# Mutating a minibinder against a plant dehydratase

The surface that this 87-residue minibinder covers on its target, a green-plant 3-hydroxyacyl-[acyl-carrier-protein] dehydratase, consists of β-strands and the helices and loops beside them. Every structure and every effect on binding described here is computed, not measured.

Target sequence: MALTHKETPIETRFPAYPTVMDINKIREILPHRFPFLLVDRVIEYNPGVSAVGIKNVTINDNFFPGHFPERPIMPGVLMVEAMAQVGGVVMLQPEVGGSRENFFFAGVDKVRFRKPVIAGDTLVMRMTLMKLQKRFGIAKMEGKAYVGSDFLMATGSD

Starting binder: GDDDDGDVSVLMLFPRPPADVSKEEIREMVAVVKELFPSPESQRAIFNRLKRRLDSLPESNTAERRFLRLFLAEMAESDEDDDDDDQ

Predicted starting complex, target first:
């Protein structure tokens, strides 16, 4: 059969991320619209607990002409905004007590990115609810973002 | 900075403030925020983000502007001035 992983065409080596929630369902939960809606797909969903969302970063994203004309890099502030939107998917569910009308994102800029995110990357964002003060609807969440190998489903090592 | 893990982010969601939120309610909300985010670095990041939002709001958005002014003033209430700005 396959003697080495070189015999598997590269386009078949990595399964697509599952679609737990497509963009149509995301639009039912989140109020954001073009060009501010930054979550393309939810790939894992535990309402009121956690979610994993993705953004496919493309050369056509509207922030690249200005950031930077000679070196296209996704701005860190937009990565934080995308993570906040995944957090919104966790929070805007009945068992958490949230609704689209009763929440807004303040965001906390306490994030480190160890490498630039560039066109062609899939930004993978896990958001987990750490604490919710229900009286005021104030939530503390923890987020992790990944590009590359943490989500590779390699059948061979390359 | 950590050397091997992904990125960690701390995120806070506020409820949409009604126009008639009392100063006492705002004080209670700030107390909750300080309890959830006890780090001075986190509180400064929250303050700076909310201040940027206030600075960007239209003057006609009086309810949210009032909320943010009072919220930011309460967050800025210092413990002691003698230990922070002689750099």
């Amino acid at each position: 059969m396959a003697l080495t992983h070189k015999e598997t065409p590269i386009e078949t080596r990595f399964p697509a991320y599952p679609t737990v929630m497509d963009i149509n369902k995301i639009r039912e939960i989140l109020p954001h619209r073009f060009p501010f809606l930054l979550v393309d797909r939810v790939i894992e969903y535990n309402p009121g607990v956690s979610a994993v969302g993705i953004k496919n970063v493309t050369i056509n994203d509207n922030f690249f002409p200005g950031h930077f004309p000679e070196r296209p890099i996704m701005p860190g502030v937009l990565m934080v905004e995308a993570m906040a939107q995944v957090g919104g998917v966790v929070m805007l569910q009945p068992e958490v007590g949230g609704s689209r009308e009763n929440f807004f994102f303040a965001g906390v800029d306490k994030v480190r990115f160890r490498k630039p995110v560039i066109a062609g990357d899939t930004l993978v964002m896990r958001m987990t609810l750490m604490k919710l003060q229900k009286r005021f609807g104030i939530a503390k969440m923890e987020g992790k973002a990944y590009v590359g190998s943490d989500f590779l489903m390699a059948t061979g090592s390359d | 900075g950590d050397d091997d893990d992904g990125d960690v982010s701390v995120l806070m969601l506020f409820p949409r403030p009604p126009a008639d939120v009392s100063k006492e309610e705002i004080r209670e909300m700030v107390a909750v925020v300080k309890e959830l985010f006890p780090s001075p670095e986190s509180q400064r990041a929250i303050f700076n983000r909310l201040k940027r939002r206030l600075d960007s709001l239209p003057e006609s958005n009086t309810a949210e502007r009032r909320f943010l002014r009072l919220f930011l003033a309460e967050m800025a209430e210092s413990d002691e001035d003698d230990d922070d700005d002689d750099q």

The binder meets this surface with a strand, neighbouring loops and its first two helices. Each step mutates the working design, the best sequence so far.

## 1. D7E/E28Q

Binder D7, in the loop before the strand, only grazes the target, while E28 in helix 1 forms a salt bridge with target R135. Predicted binding with D7E/E28Q stays about level, and the starting design is retained. E7 gains a backbone hydrogen bond to target R112 but lies near the like-charged E142, and Q28 hydrogen-bonds to R135. Gains and costs may cancel.

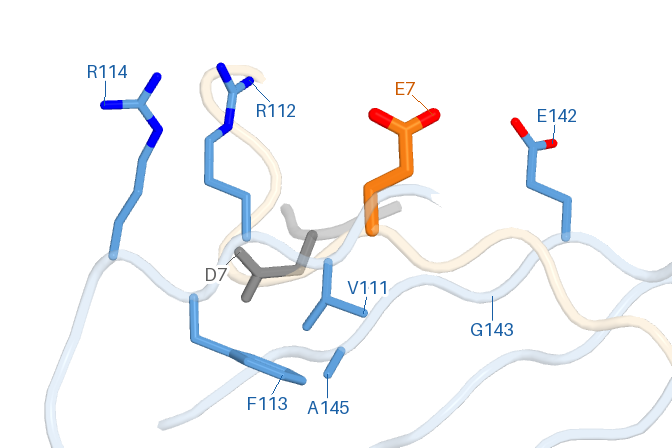
D7E near target R112 and E142, with the old side chain gray, the new one orange and target residues blue. Dashes in these pictures mark polar contacts in a single prediction; the text goes by what most predictions agree on, which may be fewer bonds.

## 2. M12F

M12, in the binder strand, makes only faint contact with target F105, I138 and A139. The prediction for M12F is a gain in binding, and it enters the working design. F12 rests against target A84, G87 and M141 and forms a backbone hydrogen bond with A139. The rigid ring probably fills hydrophobic space that methionine leaves open.

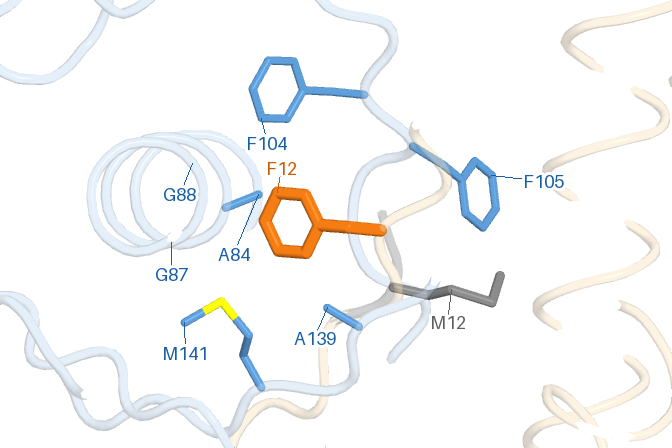
M12F with target A84, G87, A139 and M141.

## 3. L13P

Binder L13, also in the strand, lies against target I138. Applied to the working design, L13P is predicted to disfavor binding and is dropped. P13 touches target F105, the binder shifts, and its V10 loses a backbone hydrogen bond to target M141. Proline lacks an amide hydrogen and constrains the backbone, which likely disturbs strand pairing.

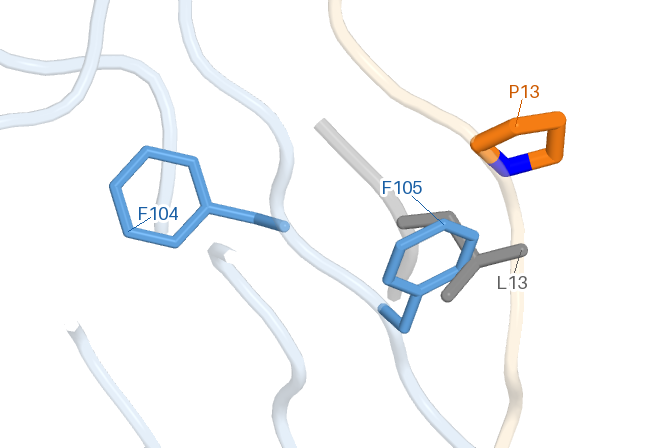
L13P near target F104 and F105, with the old binder laid onto the new pose.

## 4. G6Y/F12K

Binder loop residue G6 skims target F151 and M153, while F12 sits against target A84, G87 and M141. With G6Y/F12K, modelled binding goes down, and neither mutation is kept. In a shifted pose, Y6 meets target F113 and K12 reaches target H32 and E81. A charge probably suits the hydrophobic site poorly, though the tyrosine may share responsibility.

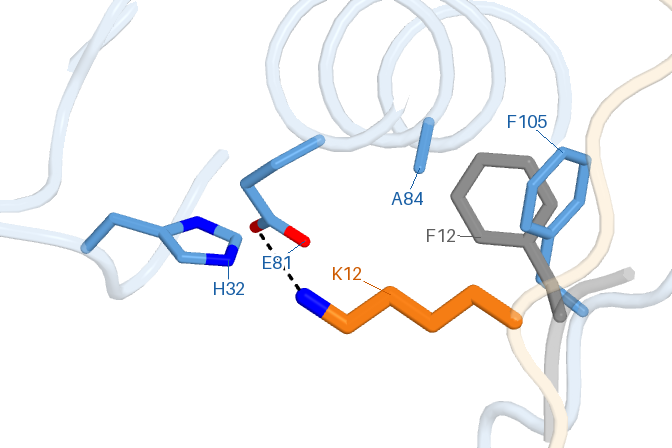
F12K near target H32, E81, A84 and F105, with the old binder laid onto the new pose.

## 5. V32I/E64Q

V32, in binder helix 1, contacts target Q133, F136 and I138, whereas E64 in helix 3 has no stable partner. The computed verdict on V32I/E64Q is a gain in binding, and both are carried forward. I32 stays on F136 and I138, and Q64 hydrogen-bonds to the backbone of target E101. Added hydrophobic bulk or the removal of a negative charge near E101 could each contribute.

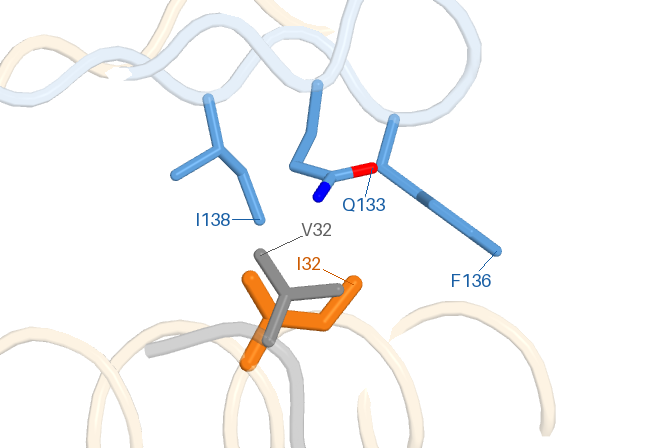
V32I with target Q133, F136 and I138.

## 6. S9N/F37H

Binder strand residue S9 pairs with the backbone of target V108, and loop residue F37 leans on target V108 and K140. In the working design, S9N/F37H strongly disfavors predicted binding and is discarded. N9 bonds to target D109 instead, while H37 scarcely reaches the target. Altered strand pairing, lost aromatic packing or both may be responsible.

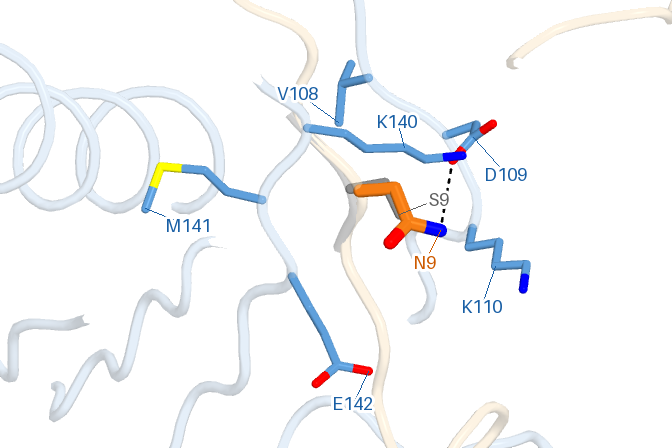
S9N with target V108, D109 and K140.

## 7. V8A

V8, in the binder strand, nestles among target V80, M83, V111 and M153. Expected binding falls with V8A, so valine stays. A8 preserves the backbone hydrogen bond to target G143 but gives up the side-chain packing, probably leaving hydrophobic space unfilled.

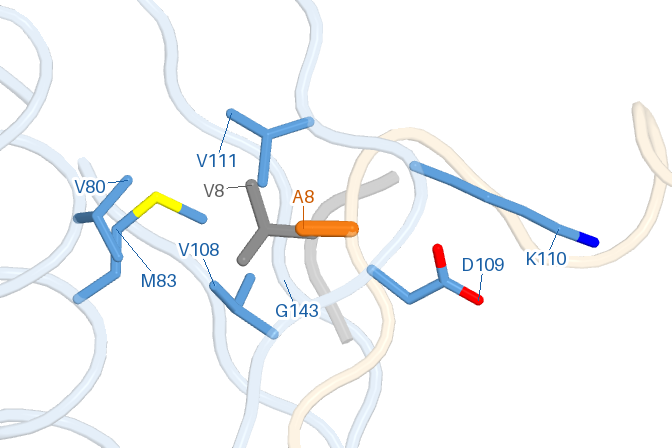
V8A with target V80, M83, V111 and G143.

## 8. F12M

Binder F12 now contacts target A84, G87, M91, F103, F105 and M141. The prediction for F12M is a large loss of binding, and phenylalanine is retained. M12 only brushes the target and loses the backbone hydrogen bond to target A139. Together with step 2, this suggests that the ring both fills the site and seats the strand, which hydrophobicity alone does not achieve.

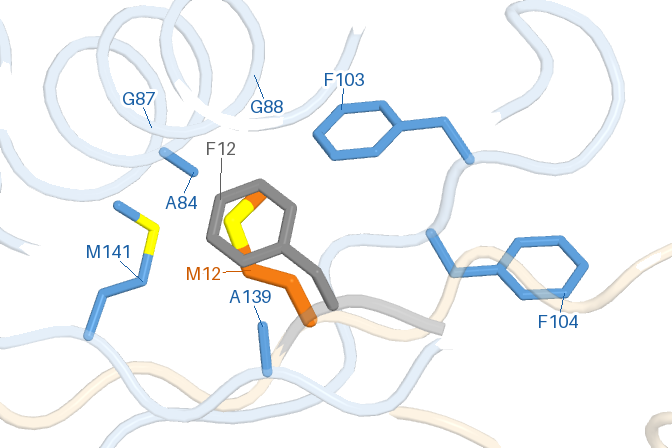
F12M with target A84, F103, A139 and M141.

## 9. F14L/F67W

Binder F14, just past the strand, occupies a broad patch including target M91, V96, F103, L132 and I138, while F67 in helix 3 touches target F104. Applied together, F14L/F67W disfavors modelled binding and is set aside. W67 still meets F104, but L14 no longer reaches target V96, G97, L132 or I138. That smaller footprint is a plausible cause, although neither mutation is tested alone.

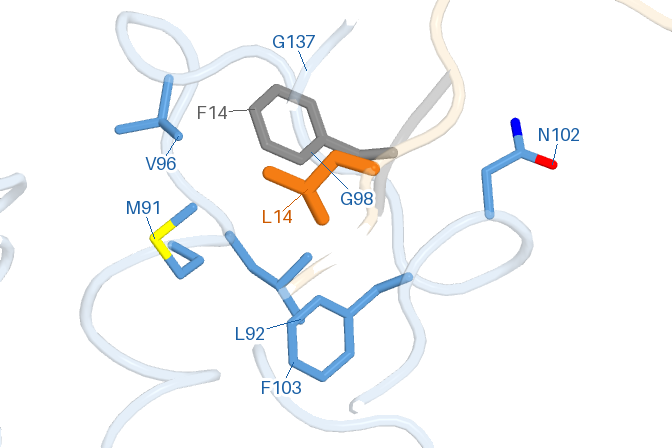
F14L with target M91, V96, F103 and G137.

## 10. A45W/R49P

In binder helix 2, A45 grazes target G107, and R49 forms a salt bridge with target E81 while lying across F105 and A106. Predicted binding goes down with A45W/R49P, leaving the working design unchanged. W45 reaches target V108, but P49 keeps almost no contact. Proline may distort the helix, or the bulky tryptophan may fit poorly.

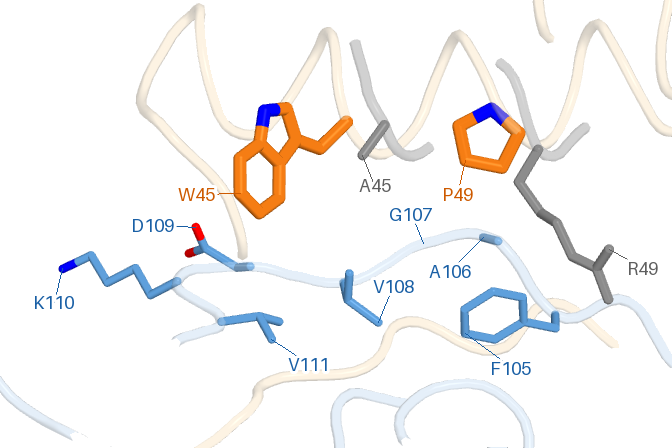
A45W/R49P with target F105, A106, G107 and V108.

## 11. L11K/P17H

Binder strand residue L11 shares a backbone hydrogen bond with target A106, and loop residue P17 lightly touches target N102. The computed result for L11K/P17H is a large loss of binding, and the pair is rejected. K11 lies against target F105, and H17 has no lasting contact. The binder shifts, losing strand pairing at V10 and some packing at F12, which suggests that lysine unsettles the strand.

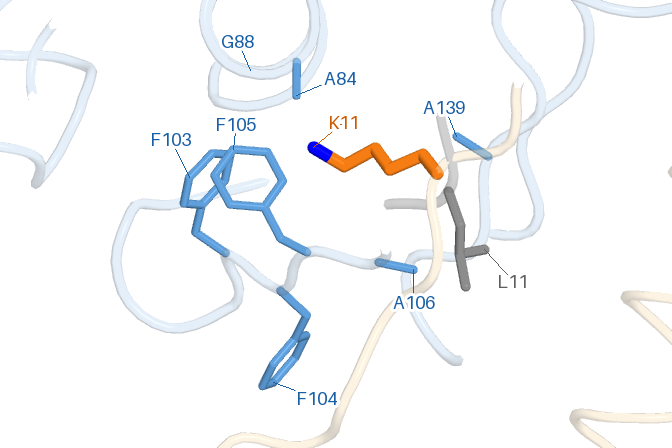
L11K with target F104, F105 and A106.

## 12. L11Q

Binder L11, paired with target A106, is now mutated alone. Introduced into the working design, L11Q is predicted to disfavor binding strongly, so leucine remains. Like lysine, glutamine moves onto target F105 and loses the backbone bond. A polar side chain here appears to disturb pairing even without a charge.

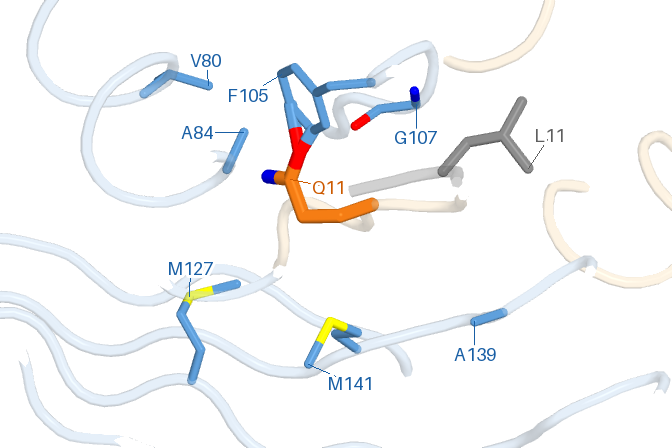
L11Q with target A84, F105 and G107.

## 13. R49V

Binder R49 supplies the salt bridge to target E81, a hydrogen bond to the target F105 backbone, and packing against F105 and A106. With R49V, predicted binding stays essentially put, and the mutation is not adopted. V49 retains only the A106 contact, so the polar interactions seem dispensable. The loss in step 10 thus more likely reflects the residues introduced than the missing arginine.

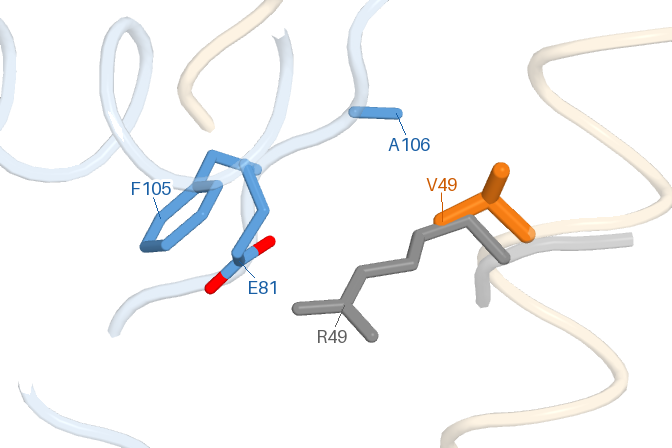
R49V with target E81, F105 and A106.

## 14. M29T/F37L

M29, in binder helix 1, covers target F136 and I138, and binder F37 rests on target V108 and K140. The call for M29T/F37L is a large predicted loss, and neither is kept. T29 hardly reaches its former partners, while L37 moves to target G107 and D109. Both mutations shrink a hydrophobic side chain, and either could loosen the fit.

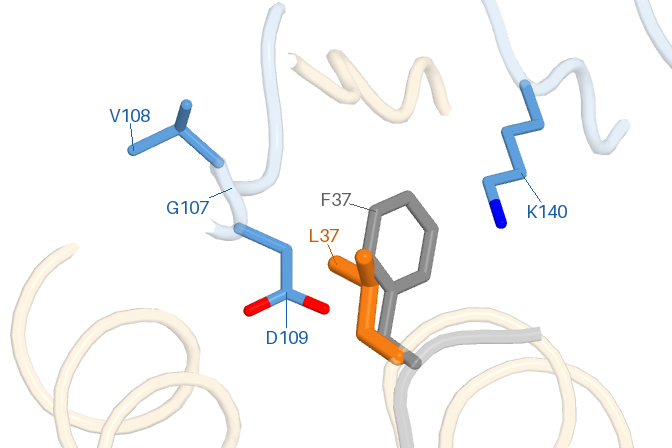
F37L with target G107, V108, D109 and K140.

## 15. D7G/V8A/V10F

Binder D7 forms a salt bridge with target K144 but sits near the like-charged E142. In the binder strand, V8 contacts target V80, M83, V111 and M153, and V10 touches target A84, G107 and M127. Applied to the working design, D7G/V8A/V10F favors predicted binding, and all three are adopted.

The G7 backbone hydrogen-bonds to E142, A8 touches V111, and F10 spreads across a target patch including V80, M83, F105 and M141. Since V8A alone is unfavorable in step 7, the ring plausibly takes over space that V8 vacates. Relief of charge repulsion may also help.

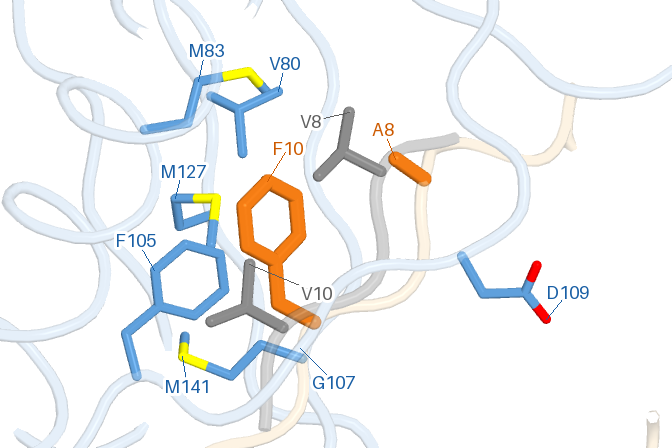
V8A/V10F with target V80, M83, F105, M127 and M141.

## The resulting design and the target's preferences

The best design carries D7G/V8A/V10F/M12F/V32I/E64Q. Its predicted binding is far better than that of the start, and its interface is modelled with confidence.

Final binder: GDDDDGGASFLFLFPRPPADVSKEEIREMVAIVKELFPSPESQRAIFNRLKRRLDSLPESNTAQRRFLRLFLAEMAESDEDDDDDDQ

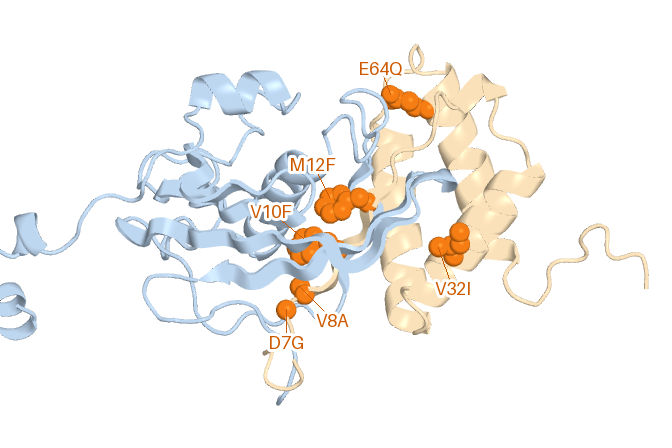
The final complex, with the target pale blue, the binder pale orange and side chains that differ from the start as orange spheres.

The predictions favor a binder strand whose backbone pairs with target F104–D109 on one side and G137–G143 on the other, with phenylalanines at binder positions 10, 12 and 14 filling the adjoining hydrophobic surface. The evidence is most direct for F12. Position 11 favors leucine over polar residues, and alanine at position 8 is favored only in combination with G7 and F10, so neighbouring side chains are best chosen together.

Beyond the strand, the favored design keeps hydrophobic M29 and I32 against target F136 and I138, aromatic F37 against target K140, and neutral Q64 near target E101, although these preferences rest on paired mutations. The binder's R49 salt bridge appears optional. The predictions argue against proline in the strand, polar or charged side chains at its hydrophobic positions, and shrinking a packed side chain without filling the space it leaves.